Client: The target is a hemerythrin-like domain-containing protein from Oxalobacteraceae: MQAVKWSPEMSVGVAAMDDAHRALLEELSRLGAAPDDQFATGFLALIAAVERDFRNEEELMEQIDFPALRCHREQHARALSGLHHVAPRVMRGDLAAGREAAKLLPQWFLVHLSTMDVALAAALDAAGLLTQ

The starting minibinder is: SREREIAERIAELMFAFLRELGIESRLKPRFIEGVEIILEDVEIAIEFLESLRELVEDMVDYEKIKSESARELLEFIDEVLEELRRER

Structure prediction before any mutation:
């Protein structure tokens, strides 16, 4: 499974979202290269980065009363629930579970970006808020 | 593969729908890659497709449009969900 690197085509035209997405992919790349004795700490750092990205997006959706907020928030919650379910296993030394989740998350992110985040960015554009 | 064929069909319909909404995205190849991998796990695939179905329905309701691509996408998602639920 190839590592997902940020590329210009992933830009949604909202700087705050693009910056967070780039940071998230960088955290995933660092975690994928992390040795076993650093992986658990890195996995917790990844969860924090995901929580920060999702919180920022949900705040933008609330600001414009975005109609798909419920669905977008639900996708965020499912992704975090999966990570939080895996985290105790990683902390007990089951690193394979964590490495598998770290390989899947970038694929989920590409799908989420391509649908939910581009729809949010289009709504922000219509409201005149592209540069927050 | 079956996962690839499903991913490509979903992408064709999804990106046609996005274009109807005025959203131009160059992420179709990356979307296909992601969906293909997601479909390898039955439980994750079901959750993903249910969420995608809800997104499409919400966007249709918000835009108040008649979209053939959205209708076909929802029908195809339902077909795939039925197949996956039988294999659980």
């Amino acid at each position: 499974m190839q590592a997902v690197k940020w590329s210009p085509e992933m830009s949604v035209g909202v700087a705050a979202m693009d910056d967070a997405h780039r940071a998230l992919l960088e955290e995933l790349s660092r975690l994928g290269a992390a040795p076993d004795d650093q992986f658990a700490t890195g996995f917790l750092a990844l969860i924090a980065a995901v929580e920060r990205d999702f919180r920022n997006e949900e705040e933008l959706m609330e600001q414009i009363d975005f109609p798909a907020l419920r669905c977008h928030r639900e996708q965020h919650a499912r992704a975090l629930s999966g990570l939080h379910h895996v985290a105790p296993r990683v902390m007990r030394g089951d690193l394979a579970a964590g490495r598998e989740a770290a390989k899947l998350l970038p694929q989920w992110f590409l799908v989420h970006l391509s649908t939910m985040d581009v729809a949010l960015a289009a709504a922000l554009d219509a409201a005149g808020l592209l540069t927050q | 593969s079956r996962e690839r064929e499903i991913a490509e069909r979903i992408a064709e319909l999804m990106f046609a729908f996005l274009r109807e909404l005025g959203i131009e995205s160059r992420l179709k190849p990356r979307f296909i890659e992601g969906v293909e991998i997601i479909l390898e796990d039955v439980e994750i695939a079901i959750e993903f497709l249910e969420s995608l179905r809800e997104l499409v329905e919400d966007m249709v309701d918000y835009e108040k449009i008649k979209s053939e691509s959205a209708r076909e996408l929802l029908e195809f998602i339902d077909e795939v969900l039925e197949e996956l639920r039988r294999e659980r």

Where does it sit?

Consultant: Mainly along the target's helical stretch from Gln107 to Ala122, reaching Glu9 on one side and Arg70 and Gln75 on the other. All structures and binding outcomes here are computational estimates, with nothing measured. Mutated residues are the binder's, and their contact partners are the target's. Each variant is compared with the incumbent, the best design so far.

Client: What about Leu18Tyr/Glu47His/Ser51Asp? Leu18 grazes Ser114, Glu47 grazes Arg78, and Ser51 rests against Gln75.

Consultant: Predicted binding is greatly improved, making this the incumbent. Tyr18 hydrogen-bonds to Thr115's backbone and touches Val118, while His47 meets Arg78. Asp51, although near Glu74's negative charge, hydrogen-bonds to Gln75 and forms a salt bridge with Arg78. These polar links probably help, but no single mutation can be credited.

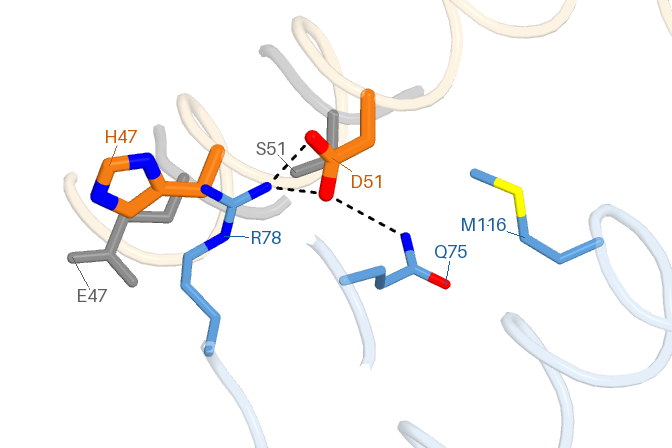
Ser51Asp and Glu47His near Gln75, Arg78 and Met116, with old side chains gray, new ones orange and target residues blue. The close-ups each come from a single predicted structure, whose polar contacts are dashed; a bond that most other predictions lack is treated as absent in the text.

Client: And Leu27Met/Ile37Val/Ile44Val? Leu27 contacts Glu9, Met10, Leu113 and Ser114; Ile37 contacts Met1 and Gln107; Ile44 skims Leu104.

Consultant: Predicted binding is essentially unchanged, so the incumbent stays. Met27 loses Ser114, Val37 keeps both partners, and Val44 has no lasting contact. Opposing effects could be cancelling.

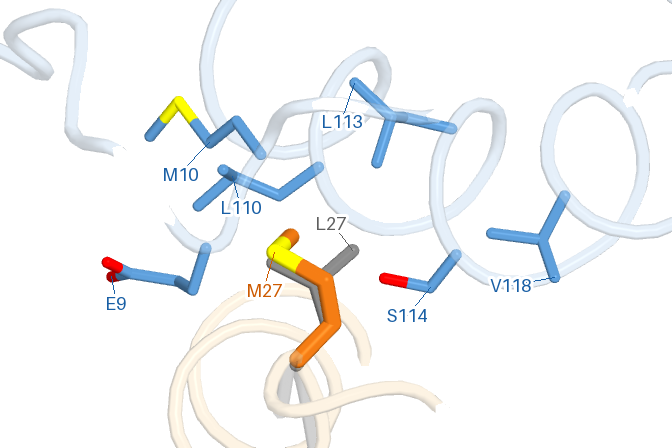
Leu27Met among target Glu9, Met10, Leu113 and Ser114.

Client: What does Asp51Leu do, replacing the partner of Gln75 and Arg78?

Consultant: It brings a large predicted loss. Leu51 lies against Glu74 and Gln75 but can form neither the hydrogen bond nor the salt bridge, which likely explains the cost.

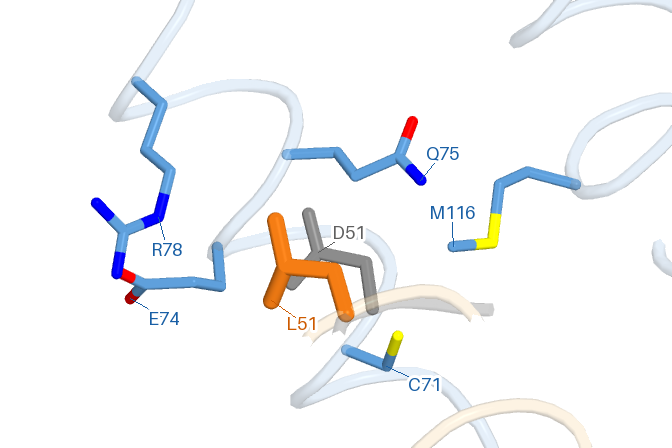
Asp51Leu beside target Glu74, Gln75 and Arg78.

Client: Glu54 pairs with Arg70, touches Cys71 and sits near Glu74. How does Glu54Asp fare?

Consultant: About the same, by the model, and it is not kept. The shorter acid retains Cys71 but loses the Arg70 salt bridge, suggesting that bridge contributes little.

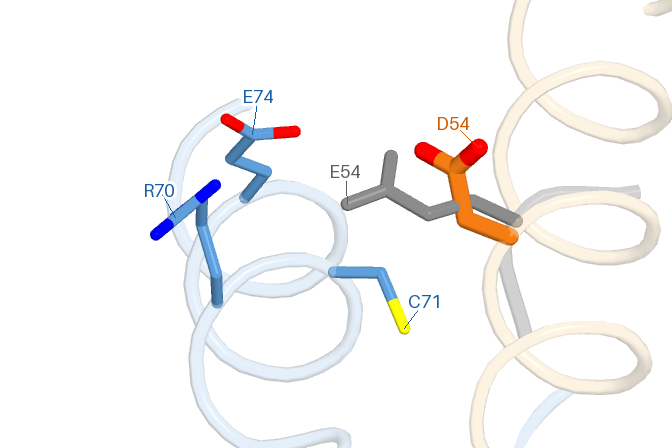
Glu54Asp near target Arg70, Cys71 and Glu74.

Client: What of Leu13Lys/Ile37Val? Leu13 has no stable partner, and Ile37 touches Met1 and Gln107.

Consultant: The pair is computed to be favorable and joins the incumbent. Lys13 also lacks a stable partner and Val37 keeps the same ones, so the contacts leave this gain unexplained.

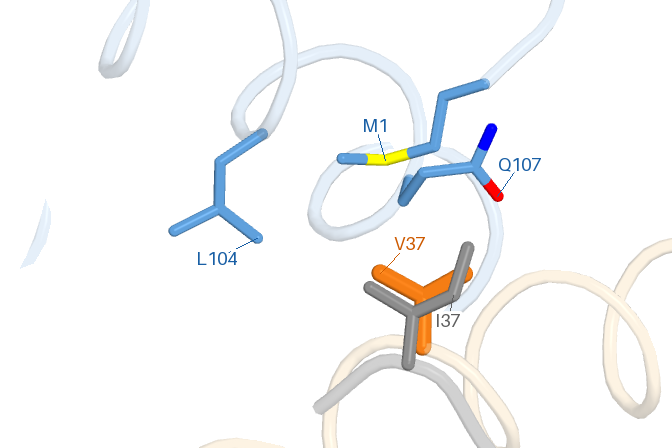
Ile37Val with target Met1, Leu104 and Gln107.

Client: Glu33 leans on Leu110. What happens with Glu33His?

Consultant: Predicted binding stays level, and the incumbent stands. His33 meets Glu9 in a shifted pose, while binder Tyr18 trades Thr115 for Ala119 and Ala122, perhaps an even exchange.

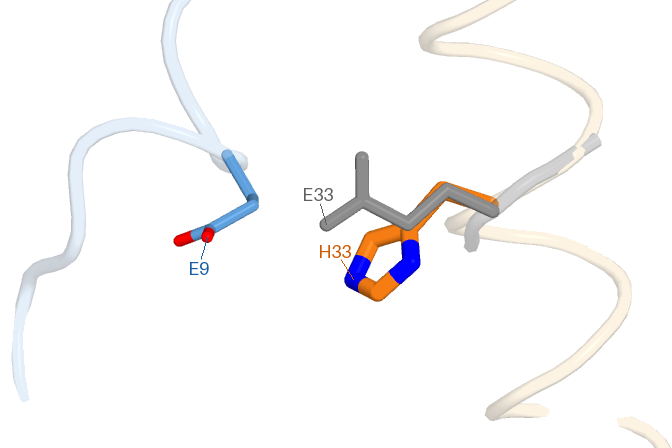
Glu33His near target Glu9, with the old binder overlaid on the new pose.

Client: And Phe31Asp? The ring lies against Val111, Ser114 and Thr115.

Consultant: That variant is far less likely to bind, by the model. Asp31 holds no steady contact, and binder Leu27 loses Glu9 and Met10. A short, charged side chain probably cannot replace the nonpolar packing.

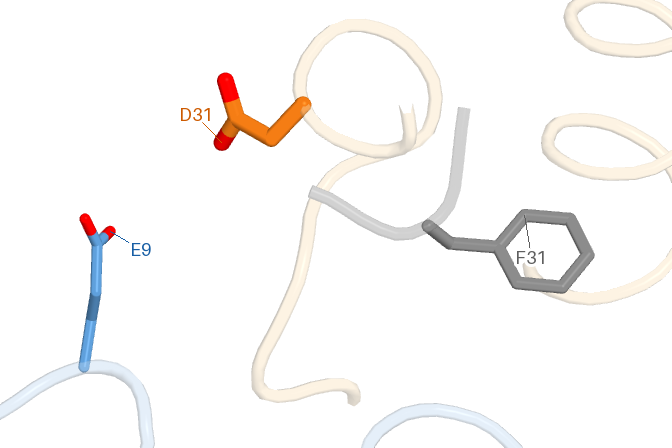
Phe31Asp and target Glu9, with the old binder overlaid on the new pose.

Client: How about Glu33Gln, at the glutamate touching Leu110?

Consultant: It gives a predicted gain and is carried forward. Gln33 keeps Leu110 and hydrogen-bonds to Gln107 and Gln2's backbone. An amide can donate hydrogen bonds where a carboxylate cannot, which plausibly suits these partners.

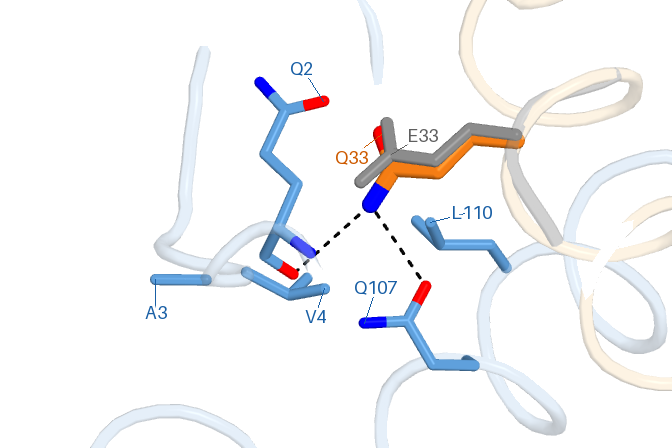
Glu33Gln among target Gln2, Gln107 and Leu110.

Client: What about Phe31Val/Asp51Ile? Phe31 now touches Ser114 and Thr115, while Asp51 holds Gln75 and Arg78.

Consultant: Predicted binding is sharply reduced. The binder shifts, placing Val31 on Val118 and Ile51 on Val111 and Thr115. Losing aspartate's polar links probably contributes, though valine's share cannot be separated.

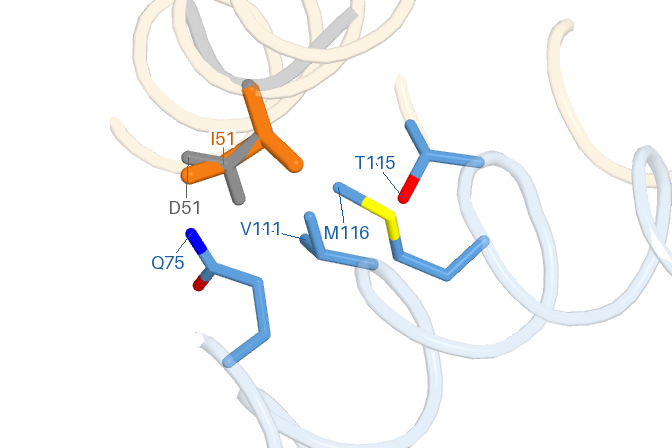
Asp51Ile near target Gln75, Val111 and Thr115, with the old binder overlaid on the new pose.

Client: And Gly34Ser/His47Val/Tyr62Gln? Gly34 brushes Gln107, Leu110 and Val111; His47 contacts Arg78; Tyr62 contacts Pro67.

Consultant: Together they are computed to be strongly unfavorable. Ser34 hydrogen-bonds to Gln107 while binder Gln33 loses that bond, hinting at competition. Val47 scarcely reaches Arg78, and Gln62 keeps Pro67. The responsible mutation is uncertain.

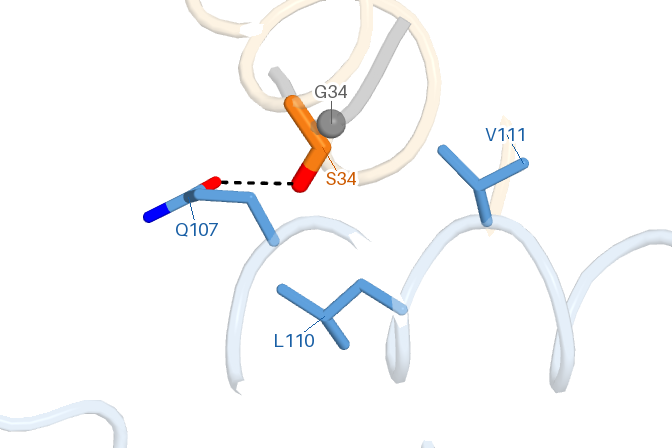
Gly34Ser facing target Gln107, Leu110 and Val111.

Client: Asp51Arg reverses the charge that faces Gln75 and Arg78. What follows?

Consultant: A large predicted loss. Arg51 sits close to the likewise positive Arg78, so repulsion presumably replaces attraction.

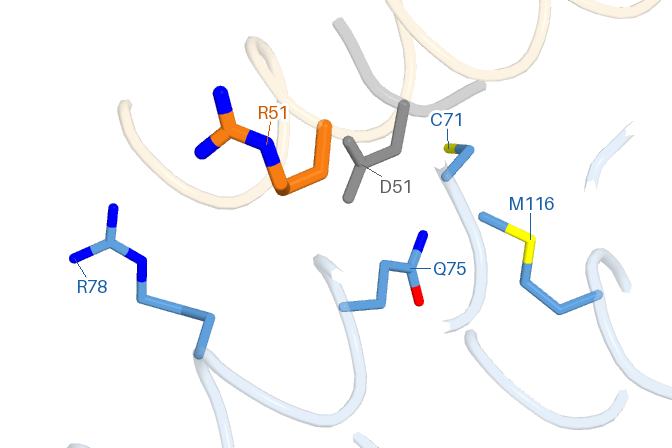
Asp51Arg beside target Gln75 and Arg78.

Client: What does Leu27Ile do, where leucine meets Glu9, Met10, Leu113 and Ser114?

Consultant: It makes binding much less likely, by the model. Ile27 loses only Glu9. Branching nearer the backbone may fit this helical position poorly, but the contacts hardly explain so large a drop.

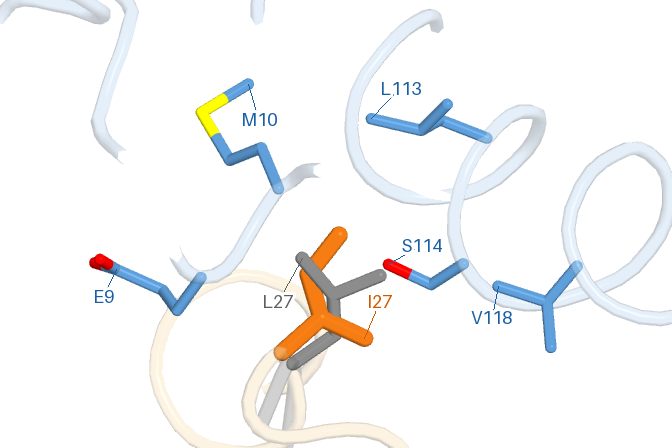
Leu27Ile among target Glu9, Met10, Leu113 and Ser114.

Client: How does Arg26His/Phe31Tyr/His47Glu fare? Arg26 skims Glu9, Phe31 touches Ser114 and Thr115, and His47 touches Arg78.

Consultant: Predicted binding is greatly reduced. In a shifted pose, His26's backbone hydrogen-bonds to Asp125, Tyr31 moves to Val118, and Glu47 hydrogen-bonds to Gln107. These contacts apparently fail to compensate for the displacement, whose cause is not isolated.

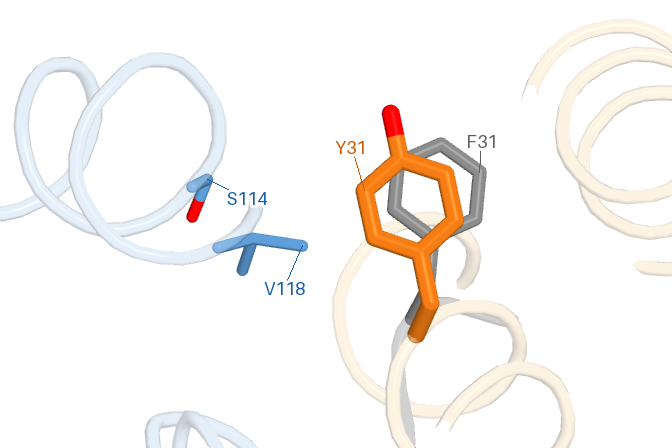
Phe31Tyr near target Ser114 and Val118, with the old binder overlaid on the new pose.

Client: And Val37Leu/Glu54Pro? Val37 contacts Met1 and Gln107, and Glu54 contacts Arg70 and Cys71.

Consultant: The predicted loss is large. Leu37 keeps only Gln107, Pro54 just grazes Cys71, and binder Gln33 loses its partners. Proline may distort the binder's third helix, although either mutation could contribute.

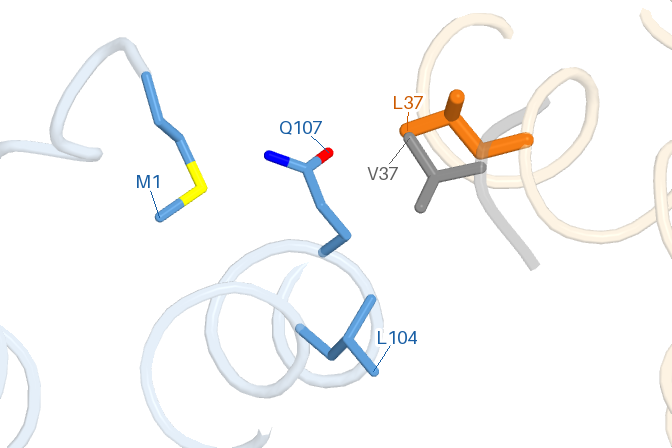
Val37Leu with target Met1, Leu104 and Gln107.

Client: What about Phe31Trp, at the ring touching Ser114 and Thr115?

Consultant: It is computed to be unfavorable. Trp31 contacts Val111 and Ser114 and hydrogen-bonds to Thr115, but binder Leu27 loses Leu113 and binder Gln33 loses its Gln107 bond. The extra bulk may disturb neighboring contacts.

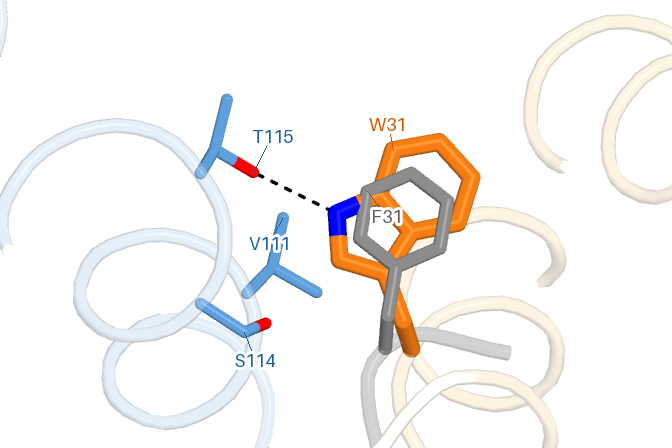
Phe31Trp against target Val111, Ser114 and Thr115.

Client: And Phe31Leu, starting from the same Ser114 and Thr115 contacts?

Consultant: Predicted binding is improved, and this becomes the incumbent. Leu31 touches Val111, Ser114 and Thr115, while binder Ser25 gains Val118. Leucine seems to supply nonpolar packing at a better-fitting size.

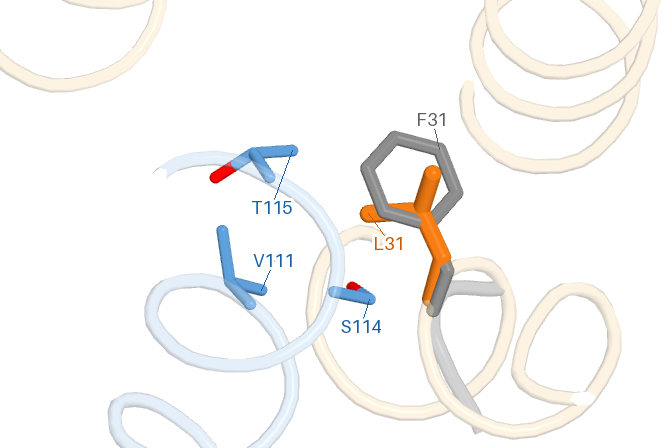
Phe31Leu against target Val111, Ser114 and Thr115.

Client: Phe48 rests on Val111. What does Phe48Ser do?

Consultant: It leaves predicted binding about unchanged and is not adopted. Ser48 only brushes Gln75 and Trp108. The ring appears dispensable, perhaps because other binder residues also cover Val111.

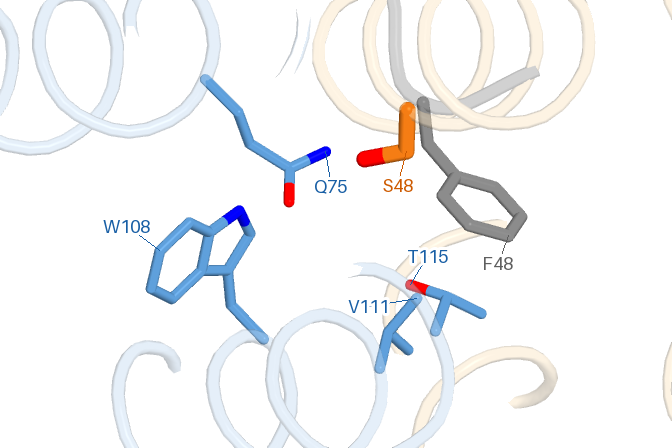
Phe48Ser near target Gln75, Trp108 and Val111.

Client: What of Gln33Glu/Leu52Arg? Gln33 touches Gln2 and Leu110 and hydrogen-bonds to Gln107; Leu52 touches Thr115.

Consultant: The model makes this variant far less likely to bind. Glu33 keeps only Leu110, while Arg52 hydrogen-bonds to Gln75 and Thr115 and touches Val111. Undoing the earlier glutamine gain probably hurts, and a charge beside nonpolar Val111 may add to it.

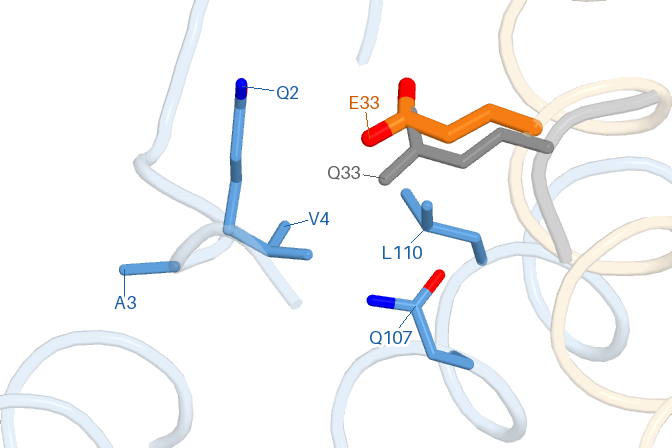
Gln33Glu among target Gln2, Gln107 and Leu110.

Client: Which design is best overall?

Consultant: The one carrying Leu13Lys/Leu18Tyr/Phe31Leu/Glu33Gln/Ile37Val/Glu47His/Ser51Asp. Its predicted binding is greatly improved over the start, with a confidently modelled interface. Its sequence is: SREREIAERIAEKMFAFYRELGIESRLKPRLIQGVEVILEDVEIAIHFLEDLRELVEDMVDYEKIKSESARELLEFIDEVLEELRRER

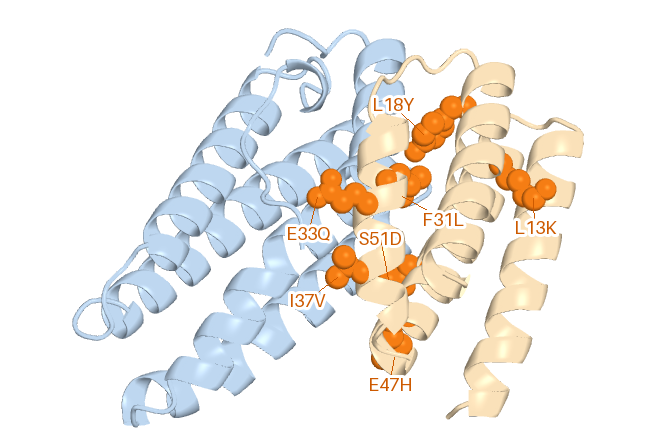
The whole final complex, with the target pale blue, the binder pale orange and mutated side chains as orange spheres.

Client: So what does this target want from a binder?

Consultant: The predictions favor a nonpolar center with polar anchors on either side. In the binder, that means Leu31 against Val111, Ser114 and Thr115, and Leu27 against Glu9, Met10 and Leu113. The anchors are an acid at 51 for Gln75 and Arg78, and an amide at 33 for Gln107. Tyr18 and His47 add contacts, though neither is assessed alone. Binder positions 48 and 54 tolerate serine and aspartate, respectively.

The predictions argue against a nonpolar or positive residue at 51, aspartate or tryptophan at 31, and isoleucine at 27. Less certainly, since they come with other mutations, Ser34, Arg52 and Pro54 are also worth avoiding.